The binder covers a patch of a NUDIX domain-containing protein from Pseudokineococcus, made up of exposed strands, neighbouring proline-bearing loops and the edge of a helix. This surface offers backbone groups for hydrogen bonding, aromatic rings and scattered charges. The binder is a three-helix miniprotein of 67 residues. All structures and binding outcomes here are computed predictions, not measurements.

Target sequence: MDGAAGRTDEEAVRRQRVAAYVLCRRGEAVLLSRLSPGTPRPGLWSLPGGGLEHGEHPREGARREAHEETGLDVVVGDVLDVGSSHFTGRAPDGRLEDFHGISLVFAGETDDEREPVVLDVGGTSDAAAWVPLADLASGAVGVTEVVRLALAAG

Starting binder: MEIDFPFSQIEAIEYFISSYIKAYEDSGDEKLKEIAELLLEALDEFIENGGSSEKLQEILKKYFIKN

Co-folded model of the target and the binder:
Amino acid sequence: MDGAAGRTDEEAVRRQRVAAYVLCRRGEAVLLSRLSPGTPRPGLWSLPGGGLEHGEHPREGARREAHEETGLDVVVGDVLDVGSSHFTGRAPDGRLEDFHGISLVFAGETDDEREPVVLDVGGTSDAAAWVPLADLASGAVGVTEVVRLALAAG
Amino acid sequence: MEIDFPFSQIEAIEYFISSYIKAYEDSGDEKLKEIAELLLEALDEFIENGGSSEKLQEILKKYFIKN
């Protein structure tokens, strides 16, 4: 049936996701992880971070994700920015899904001198590195929007 | 009628893309893969154009509802 999407009495299933990210600098570089092939935008570099587990404090989630994605132990500090994304769409099973994503971006620090390496093999990231800010500024390294927002805030 | 879609909404489209990719992986239904690819192409165009895309507008009207 072809009709206007907004004319149905269908009740959308509400979904809320909270994600936490951490911005760590070291000299003129920032700690990033590269999105793996199974993600929507593979090959782009993003902040370490991801969805919170139920009951998890946002700072602990950011620390856990940074460890999983980069192998480094980070200290998570103040909130730099908060994001909100809210849109209703058709899920694969045909139901309406009312999605609300909330993102928290934290400042982070690390004394860990290990080379970054992804520990969660087969997950959403397939590389980790200290990426020079010059490479971000020049466009030599492509990044997600959350990286740009975090650098502007922090 | 143009649907308002600021850059702050990109995460929502990525969430739906991920949903279609996972559903394709679970079912093998090629239609789901085609939808995921269509959404991704529209999102890439939107980003490349600095916040606009005719493809994205078409997809928003077909698969989404204004909030």
């Amino acid at each position: 049936m072809d009709g206007a999407a907004g004319r149905t009495d269908e009740e959308a299933v509400r979904r809320q996701r909270v994600a936490a990210y951490v911005l760590c600098r070291r000299g003129e570089a920032v700690l990033l992880s590269r999105l793996s092939p199974g993600t929507p935008r593979p090959g782009l570099w993003s902040l370490p971070g991801g969805g919170l587990e139920h009951g998890e404090h946002p700072r602990e989630g950011a620390r856990r994700e940074a460890h999983e994605e980069t192998g480094l132990d980070v200290v998570v500090g103040d909130v730099l920015d908060v994001g909100s994304s809210h849109f209703t769409g058709r899920a694969p099973d045909g139901r309406l899904e009312d999605f609300h994503g909330i993102s928290l971006v934290f400042a982070g620090e690390t004394d860990d001198e290990r080379e970054p390496v992804v520990l969660d093999v087969g997950g959403t990231s397939d590389a980790a590195a200290w990426v020079p800010l010059a490479d971000l500024a020049s466009g030599a390294v492509g990044v997600t929007e959350v990286v740009r927002l975090a650098l502007a805030a922090g | 009628m143009e649907i308002d879609f600021p850059f702050s909404q990109i995460e929502a489209i990525e969430y739906f893309i991920s949903s279609y990719i996972k559903a394709y992986e679970d079912s093998g239904d090629e239609k789901l893969k085609e939808i995921a690819e269509l959404l991704l192409e529209a999102l890439d165009e939107f980003i490349e154009n600095g916040g606009s895309s005719e493809k994205l507008q078409e997809i928003l009207k077909k698969y989404f509802i204004k909030n």

Each trial makes replacements in the template, the best design so far. Target residues are marked as such, and all others belong to the binder.

## Trial 1

Glu11 forms a salt bridge with target Arg17, Tyr63 shares a backbone hydrogen bond with target Arg90, Phe64 lies against target Phe87 and Gly89, and Lys61 has no steady contact. What follows from Glu11 to Pro, Lys61 to Gln, Tyr63 to Trp and Phe64 to Ala?

The variant scores about level with the template, which stays. Pro11 meets target Ser85, while Trp63 covers target Phe87, Gly89 and Arg90, possibly making up for the ring removed next door.

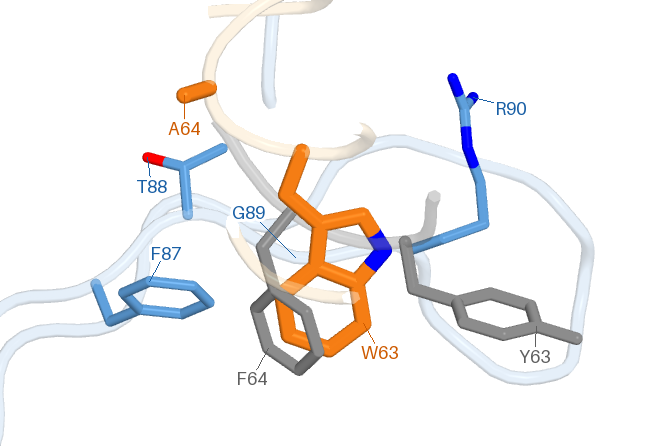
Tyr63 to Trp and Phe64 to Ala near target Phe87 and Arg90, with the old binder overlaid on the new pose, old side chains gray, new ones orange and target residues blue. Throughout, dashed lines are the polar contacts of just the one model drawn; a bond that most other predictions lack is treated as absent in the text.

## Trial 2

Gln9 hydrogen-bonds to target Ser85 and the backbone of target His86. How does Gln9 to Leu fare alongside Phe64 to Thr, which replaces a ring touching target Phe87?

It scores below the template. The binder shifts, Leu9 touches target Phe87 without those hydrogen bonds, and Thr64 only grazes target Arg90. Losing the glutamine amide may loosen the hold on the strand, though either replacement could contribute.

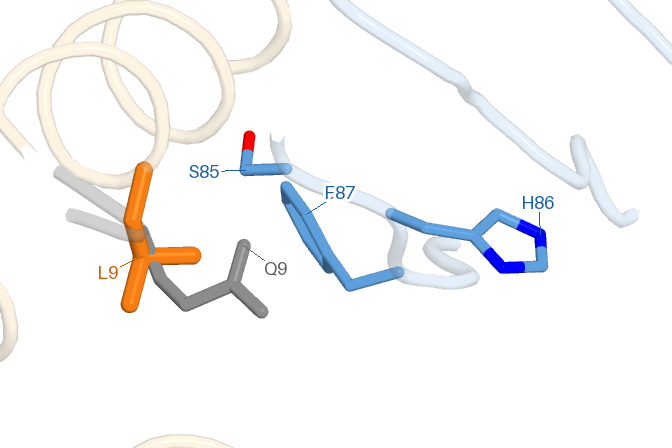
Gln9 to Leu beside target Ser85, His86 and Phe87.

## Trial 3

Tyr20 rests on target Ala91 and Pro92 and hydrogen-bonds to the backbone of target Arg90 and Ala91, while Asp4 brushes target Phe87. What do Asp4 to Tyr and Tyr20 to Phe do?

By the score, the pair is inferior to the template. Phe20 keeps only target Pro92, and Tyr4 finds no steady partner. The missing hydroxyl at position 20 is the likely cost, since a bare ring cannot make those hydrogen bonds.

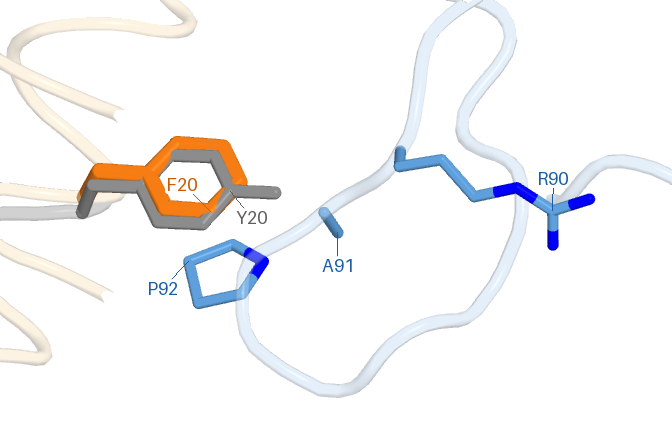
Tyr20 to Phe beside target Arg90, Ala91 and Pro92.

## Trial 4

Phe16 nestles among target Gly89, Arg90, Glu97 and Phe99. Phe5 touches target Phe87, Leu32 target Pro92, and Asn67 target His86 through Thr88. What comes of Phe5 to Val, Phe16 to Met, Leu32 to Trp and Asn67 to Tyr?

This design scores far below the template. Trp32 keeps its predecessor's contact, but Val5 and Tyr67 disengage and Met16 reaches only target Phe87. A flexible chain may fill the ring's space poorly, although the losses cannot be separated.

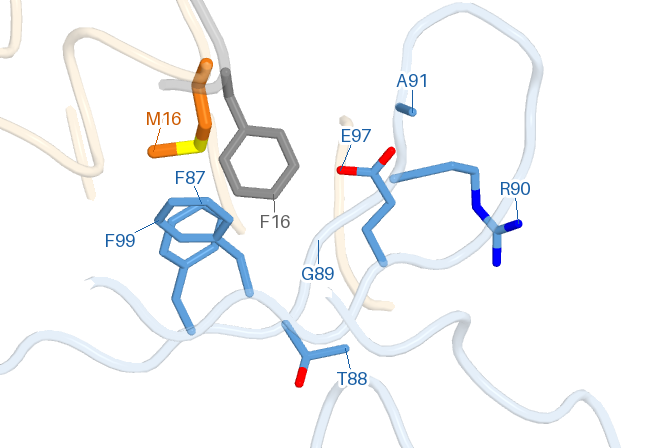
Phe16 to Met among target Phe87, Gly89, Arg90, Glu97 and Phe99.

## Trial 5

Glu11 pairs with target Arg17, and Glu14 with target Arg41 beside target Pro40. Where do Glu11 to Leu and Glu14 to Arg leave the design?

They leave it scoring far below the template. Leu11 finds target Tyr21 and Val146, while Arg14 touches target Thr144 and sits close to target Arg41. Turning a salt bridge into a meeting of positive charges probably contributes.

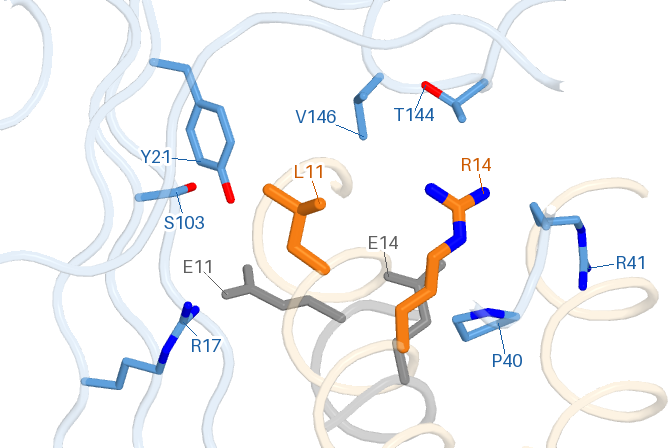
Glu14 to Arg and Glu11 to Leu, with target Arg17, Tyr21, Arg41, Thr144 and Val146.

## Trial 6

Ile3 skims target Phe87, Leu40 skims target Pro40 and Arg41, Glu14 pairs with that arginine, and Asn67 hydrogen-bonds to target Thr88. What happens with Ile3 to Ser, Glu14 to Ser, Leu40 to Tyr and Asn67 to Tyr?

The result is far inferior by the score. Ser14 retains target Pro40 without the salt bridge, Tyr67 retains only target Phe87, and Ser3 and Tyr40 offer little contact. The lost polar links plausibly share the blame.

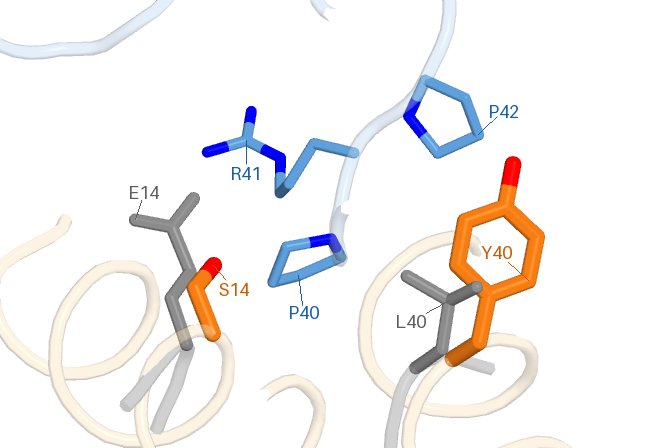
Glu14 to Ser and Leu40 to Tyr near target Pro40, Arg41 and Pro42.

## Trial 7

Glu48 has no lasting target contact, whereas Phe64 leans on target Phe87 and Gly89. How do Glu48 to Lys and Phe64 to Leu compare with the template?

The score is essentially unchanged, and the template is kept. Leu64 still meets target Phe87 and forms a backbone hydrogen bond with target Arg90, suggesting that this position does not need a ring.

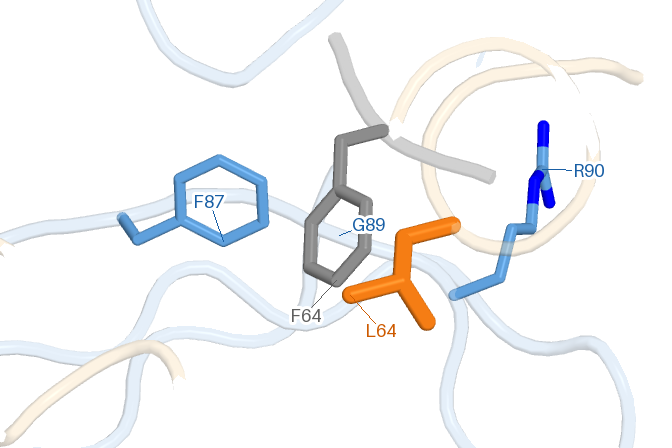
Phe64 to Leu near target Phe87, Gly89 and Arg90, with the old binder overlaid on the new pose.

## Trial 8

Phe16 sits between target Gly89, Arg90, Glu97 and Phe99, while Ile47 scarcely reaches target Arg41 and Glu145. What is the effect of Phe16 to Leu with Ile47 to Ser?

The variant scores far below the template and cannot be placed reliably on the target. Leucine may be a poor substitute for the broad ring, or serine may weaken the binder's core, but there are no dependable contacts to decide between them.

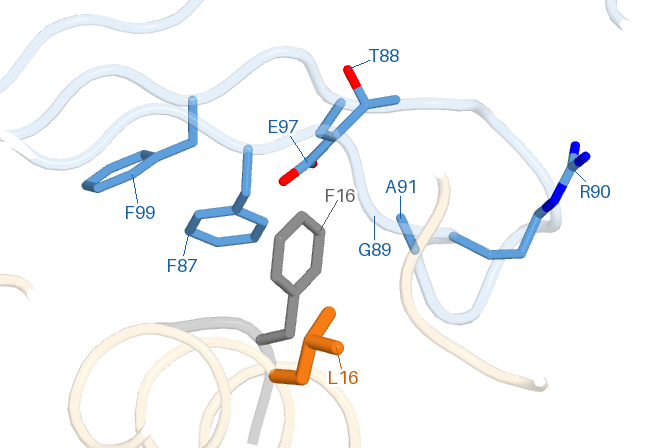
Phe16 to Leu with target Phe87, Gly89, Arg90, Glu97 and Phe99.

## Trial 9

Tyr15 and Phe16 both touch target Glu97 and Phe99, Tyr20 holds the loop around target Ala91, and Glu11 pairs with target Arg17. What results from Glu11 to Arg, Tyr15 to Met, Phe16 to Met and Tyr20 to Ser?

By the score, this design is far inferior, and its position on the target is uncertain. Stripping the first helix of these rings probably removes much of its fit, though no single replacement is isolated.

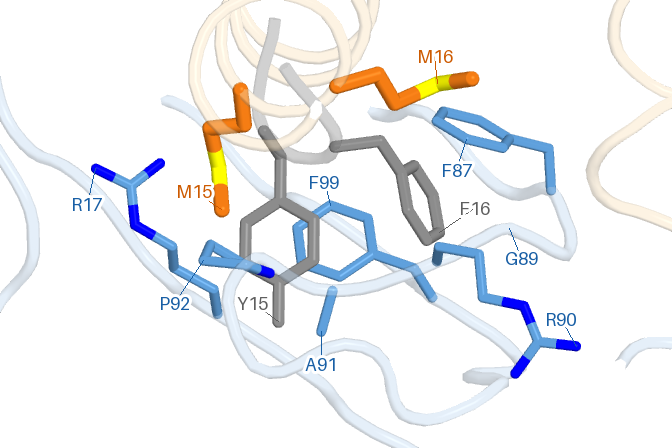
Phe16 to Met and Tyr15 to Met near target Arg17, Phe87, Pro92 and Phe99.

## Trial 10

Ile21 and Leu40 lightly touch the loop around target Pro40, Glu11 pairs with target Arg17, and Phe64 covers target Phe87 and Gly89. How does the design respond to Glu11 to Thr, Ile21 to His, Leu40 to Asp and Phe64 to Tyr?

It scores below the template. Asp40 and Asp44 gain salt bridges to target Arg41, Thr11 and His21 make only faint contact, and Tyr64 keeps target Phe87. The contacts do not clearly explain the drop, but added salt bridges evidently guarantee no gain.

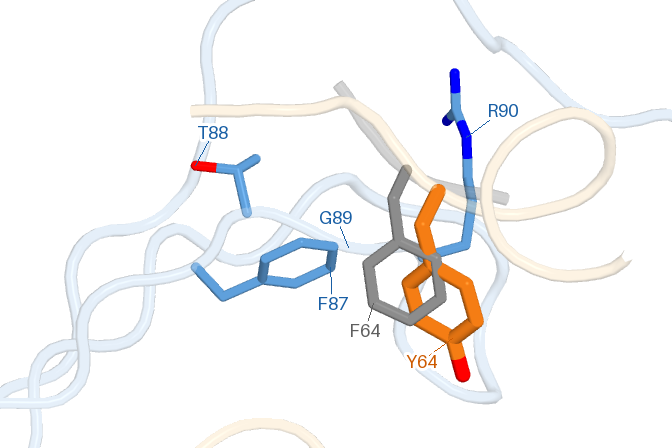
Phe64 to Tyr beside target Phe87 through Arg90.

## Trial 11

Ile21 grazes target Gly38 through Pro40, while Asn67 touches target His86 and Phe87 and hydrogen-bonds to target Thr88. What do Ile21 to Leu and Asn67 to Leu bring?

The pair is inferior to the template by the score. Leu21 remains a glancing contact, and Leu67 has no steady partner. Releasing the binder's tail with nothing gained in return seems the likelier cause.

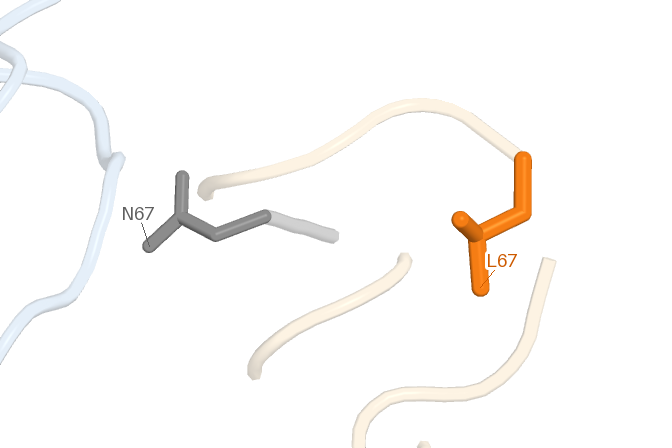
Asn67 to Leu, with the old binder overlaid on the new pose.

## Trial 12

Ala12 lies against target Ser85 and Phe99, Phe16 also meets target Phe99, Phe5 touches target Phe87, and Tyr63 bonds to the backbone of target Arg90. What follows from Phe5 to Gly, Ala12 to Arg, Phe16 to Ile and Tyr63 to Asp?

The design scores far below the template, and no trustworthy arrangement emerges. Arginine may crowd a space suited to alanine, while the loss of aromatic side chains could be equally damaging.

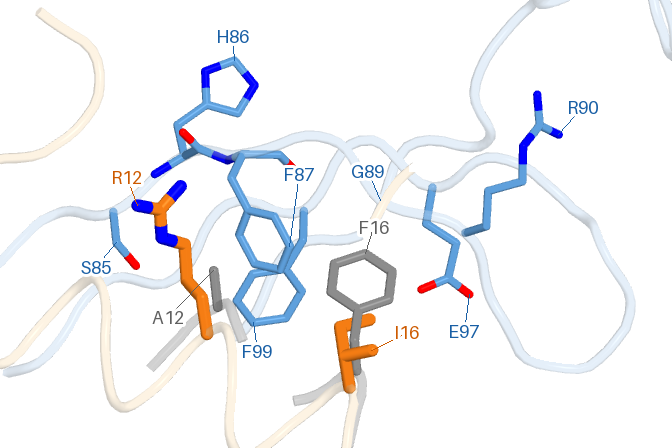
Phe16 to Ile and Ala12 to Arg near target Ser85, Phe87, Glu97 and Phe99.

## Trial 13

Leu40 just reaches target Pro40 and Arg41. Ile65 touches target Thr88 and Leu96, sharing a backbone hydrogen bond with the former. How do Leu40 to Met and Ile65 to Thr fare?

Together they score above the template, and this design takes its place. Met40 settles against target Pro42, while Thr65 keeps the backbone bond without isoleucine's other contacts. Methionine's longer reach may help, as may a more polar tail, but neither is tested alone.

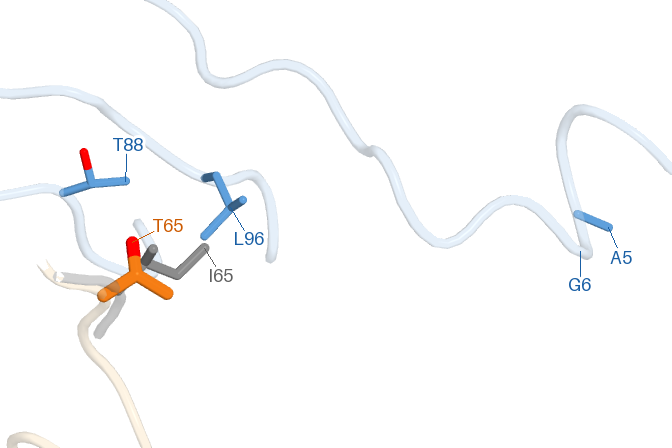
Ile65 to Thr near target Thr88 and Leu96.

## Trial 14

In the new template, Ser8 brushes target Ser84 and Ser85, Gln9 bonds to target Ser85 and His86, Ala12 fits against target Phe87 and Phe99, and Ala23 meets target Pro92. What comes of Ser8 to Asp, Gln9 to Met, Ala12 to Asp and Ala23 to Gly?

The variant is far inferior by the score and has no reliable placement. A charge pressed against aromatic rings at position 12 is one plausible cause, and the loss of the Gln9 amide is another.

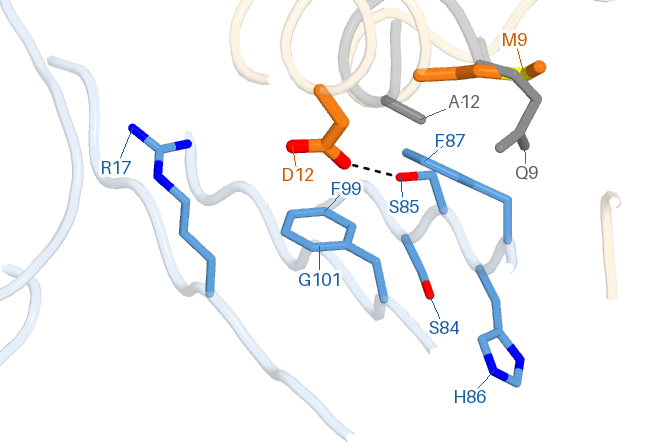
Ala12 to Asp and Gln9 to Met near target Ser85, His86, Phe87 and Phe99.

## Trial 15

Ser19 touches target Pro92, and Glu45 makes no steady contact. What happens with Ser19 to Leu and Glu45 to Asp?

The two designs score about alike, so the template stands. Leu19 meets the same proline, suggesting room for a larger side chain without a clear need for one.

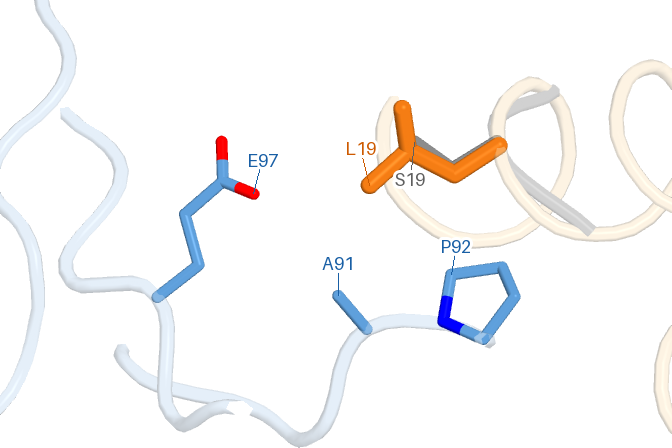
Ser19 to Leu beside target Ala91, Pro92 and Glu97.

## Trial 16

Glu11 now only skims target Ser85, Phe99 and Ser103. Ser19 meets target Pro92, Phe64 meets target Gly89, and Ile13 has no steady partner. Where do Glu11 to Pro, Ile13 to Leu, Ser19 to Leu and Phe64 to Leu lead?

This combination is superior by the score and becomes the template. Pro11 rests on target Ser85, Leu19 on target Pro92, and Leu64 on target Phe87 with a backbone bond to target Arg90. Leu13 stays off the target, while Ser18 and Ile21 gain contacts with target Pro40 and Thr39, respectively. The replacements at 11, 19 and 64 each appear in earlier level trials, so small effects may add up, or Leu13 may adjust the helix.

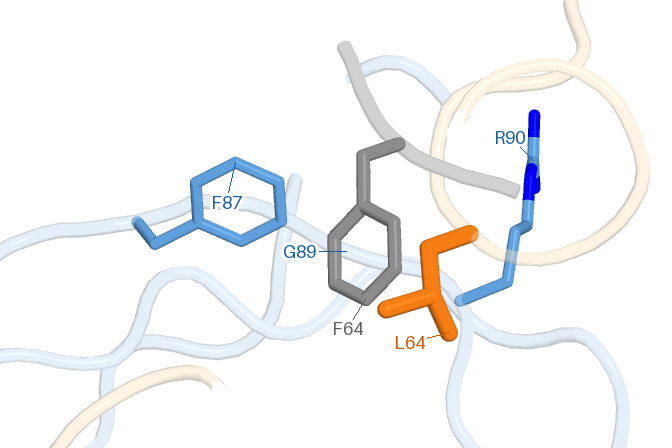
Phe64 to Leu beside target Phe87, Gly89 and Arg90, with the old binder overlaid on the new pose.

## Trial 17

Gln9 bonds to the backbone of target His86, Leu19 touches target Pro92, Ile21 touches target Gly38 and Thr39, and Glu48 has no steady contact. What do Gln9 to Asn, Leu19 to Arg, Ile21 to Leu and Glu48 to Lys do?

The score hardly moves, and the template remains. Asn9 preserves the hydrogen bond, and Leu21 stays on the same loop. Arg19 keeps the proline contact and pairs with target Glu97 but approaches target Arg15, so attraction and repulsion may cancel.

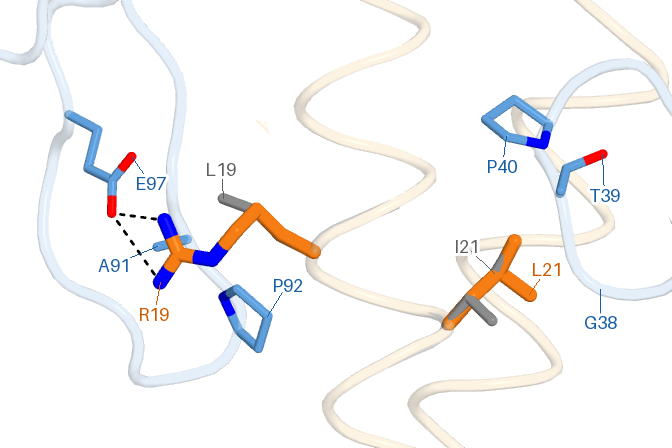
Leu19 to Arg and Ile21 to Leu near target Thr39, Pro40, Pro92 and Glu97.

## Trial 18

Phe5 leans on target Phe87, and Lys66 makes a backbone hydrogen bond to target Arg90. How do Phe5 to Tyr and Lys66 to Glu compare with the template?

They score below it. Neither new residue holds a steady contact, although Leu13 and Leu60 now reach target Phe87. The added hydroxyl or the reversed charge may unsettle the binder's ends.

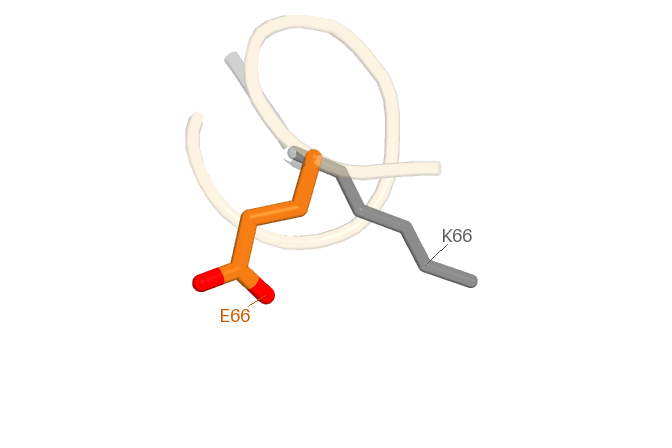
Lys66 to Glu in close-up.

## What the target favors

The best design comes from trial 16 and scores far above the start. It carries Glu11 to Pro, Ile13 to Leu, Ser19 to Leu, Leu40 to Met, Phe64 to Leu and Ile65 to Thr.

Final binder: MEIDFPFSQIPALEYFISLYIKAYEDSGDEKLKEIAELLMEALDEFIENGGSSEKLQEILKKYLTKN

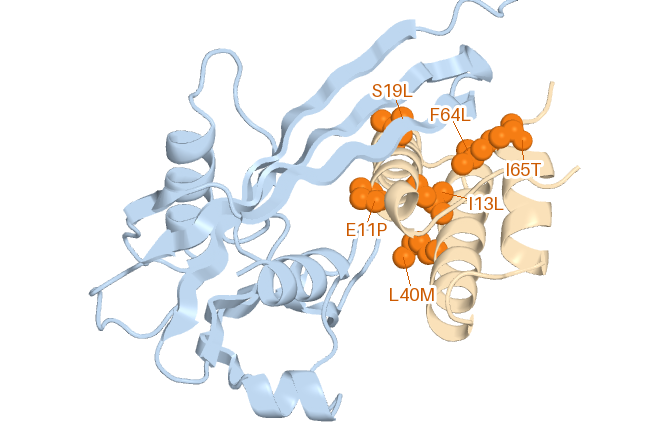
The final complex, with the target pale blue, the binder pale orange and side chains that differ from the start as orange spheres.

The first helix carries most of the modelled interface. The predictions favor a small Ala12 and aromatic Tyr15 and Phe16 against target Phe99, a tyrosine at 20 to bond with the target's loop backbone, an amide at 9 for the backbone of target His86, and an acidic Glu14 facing target Arg41.

Around that core, they favor a combination of Pro11 on target Ser85, Leu19 on target Pro92, Met40 on target Pro40 and Pro42, and Phe5, Leu64 and Thr65 around target Phe87, with backbone bonds from Leu64 and Lys66 to target Arg90.

Because every trial combines replacements, these preferences remain inferences. The predictions argue against charge at 12, a nonaromatic residue at 16, removing the acid at 14, and giving up the hydrogen-bonding groups at 9 or 20.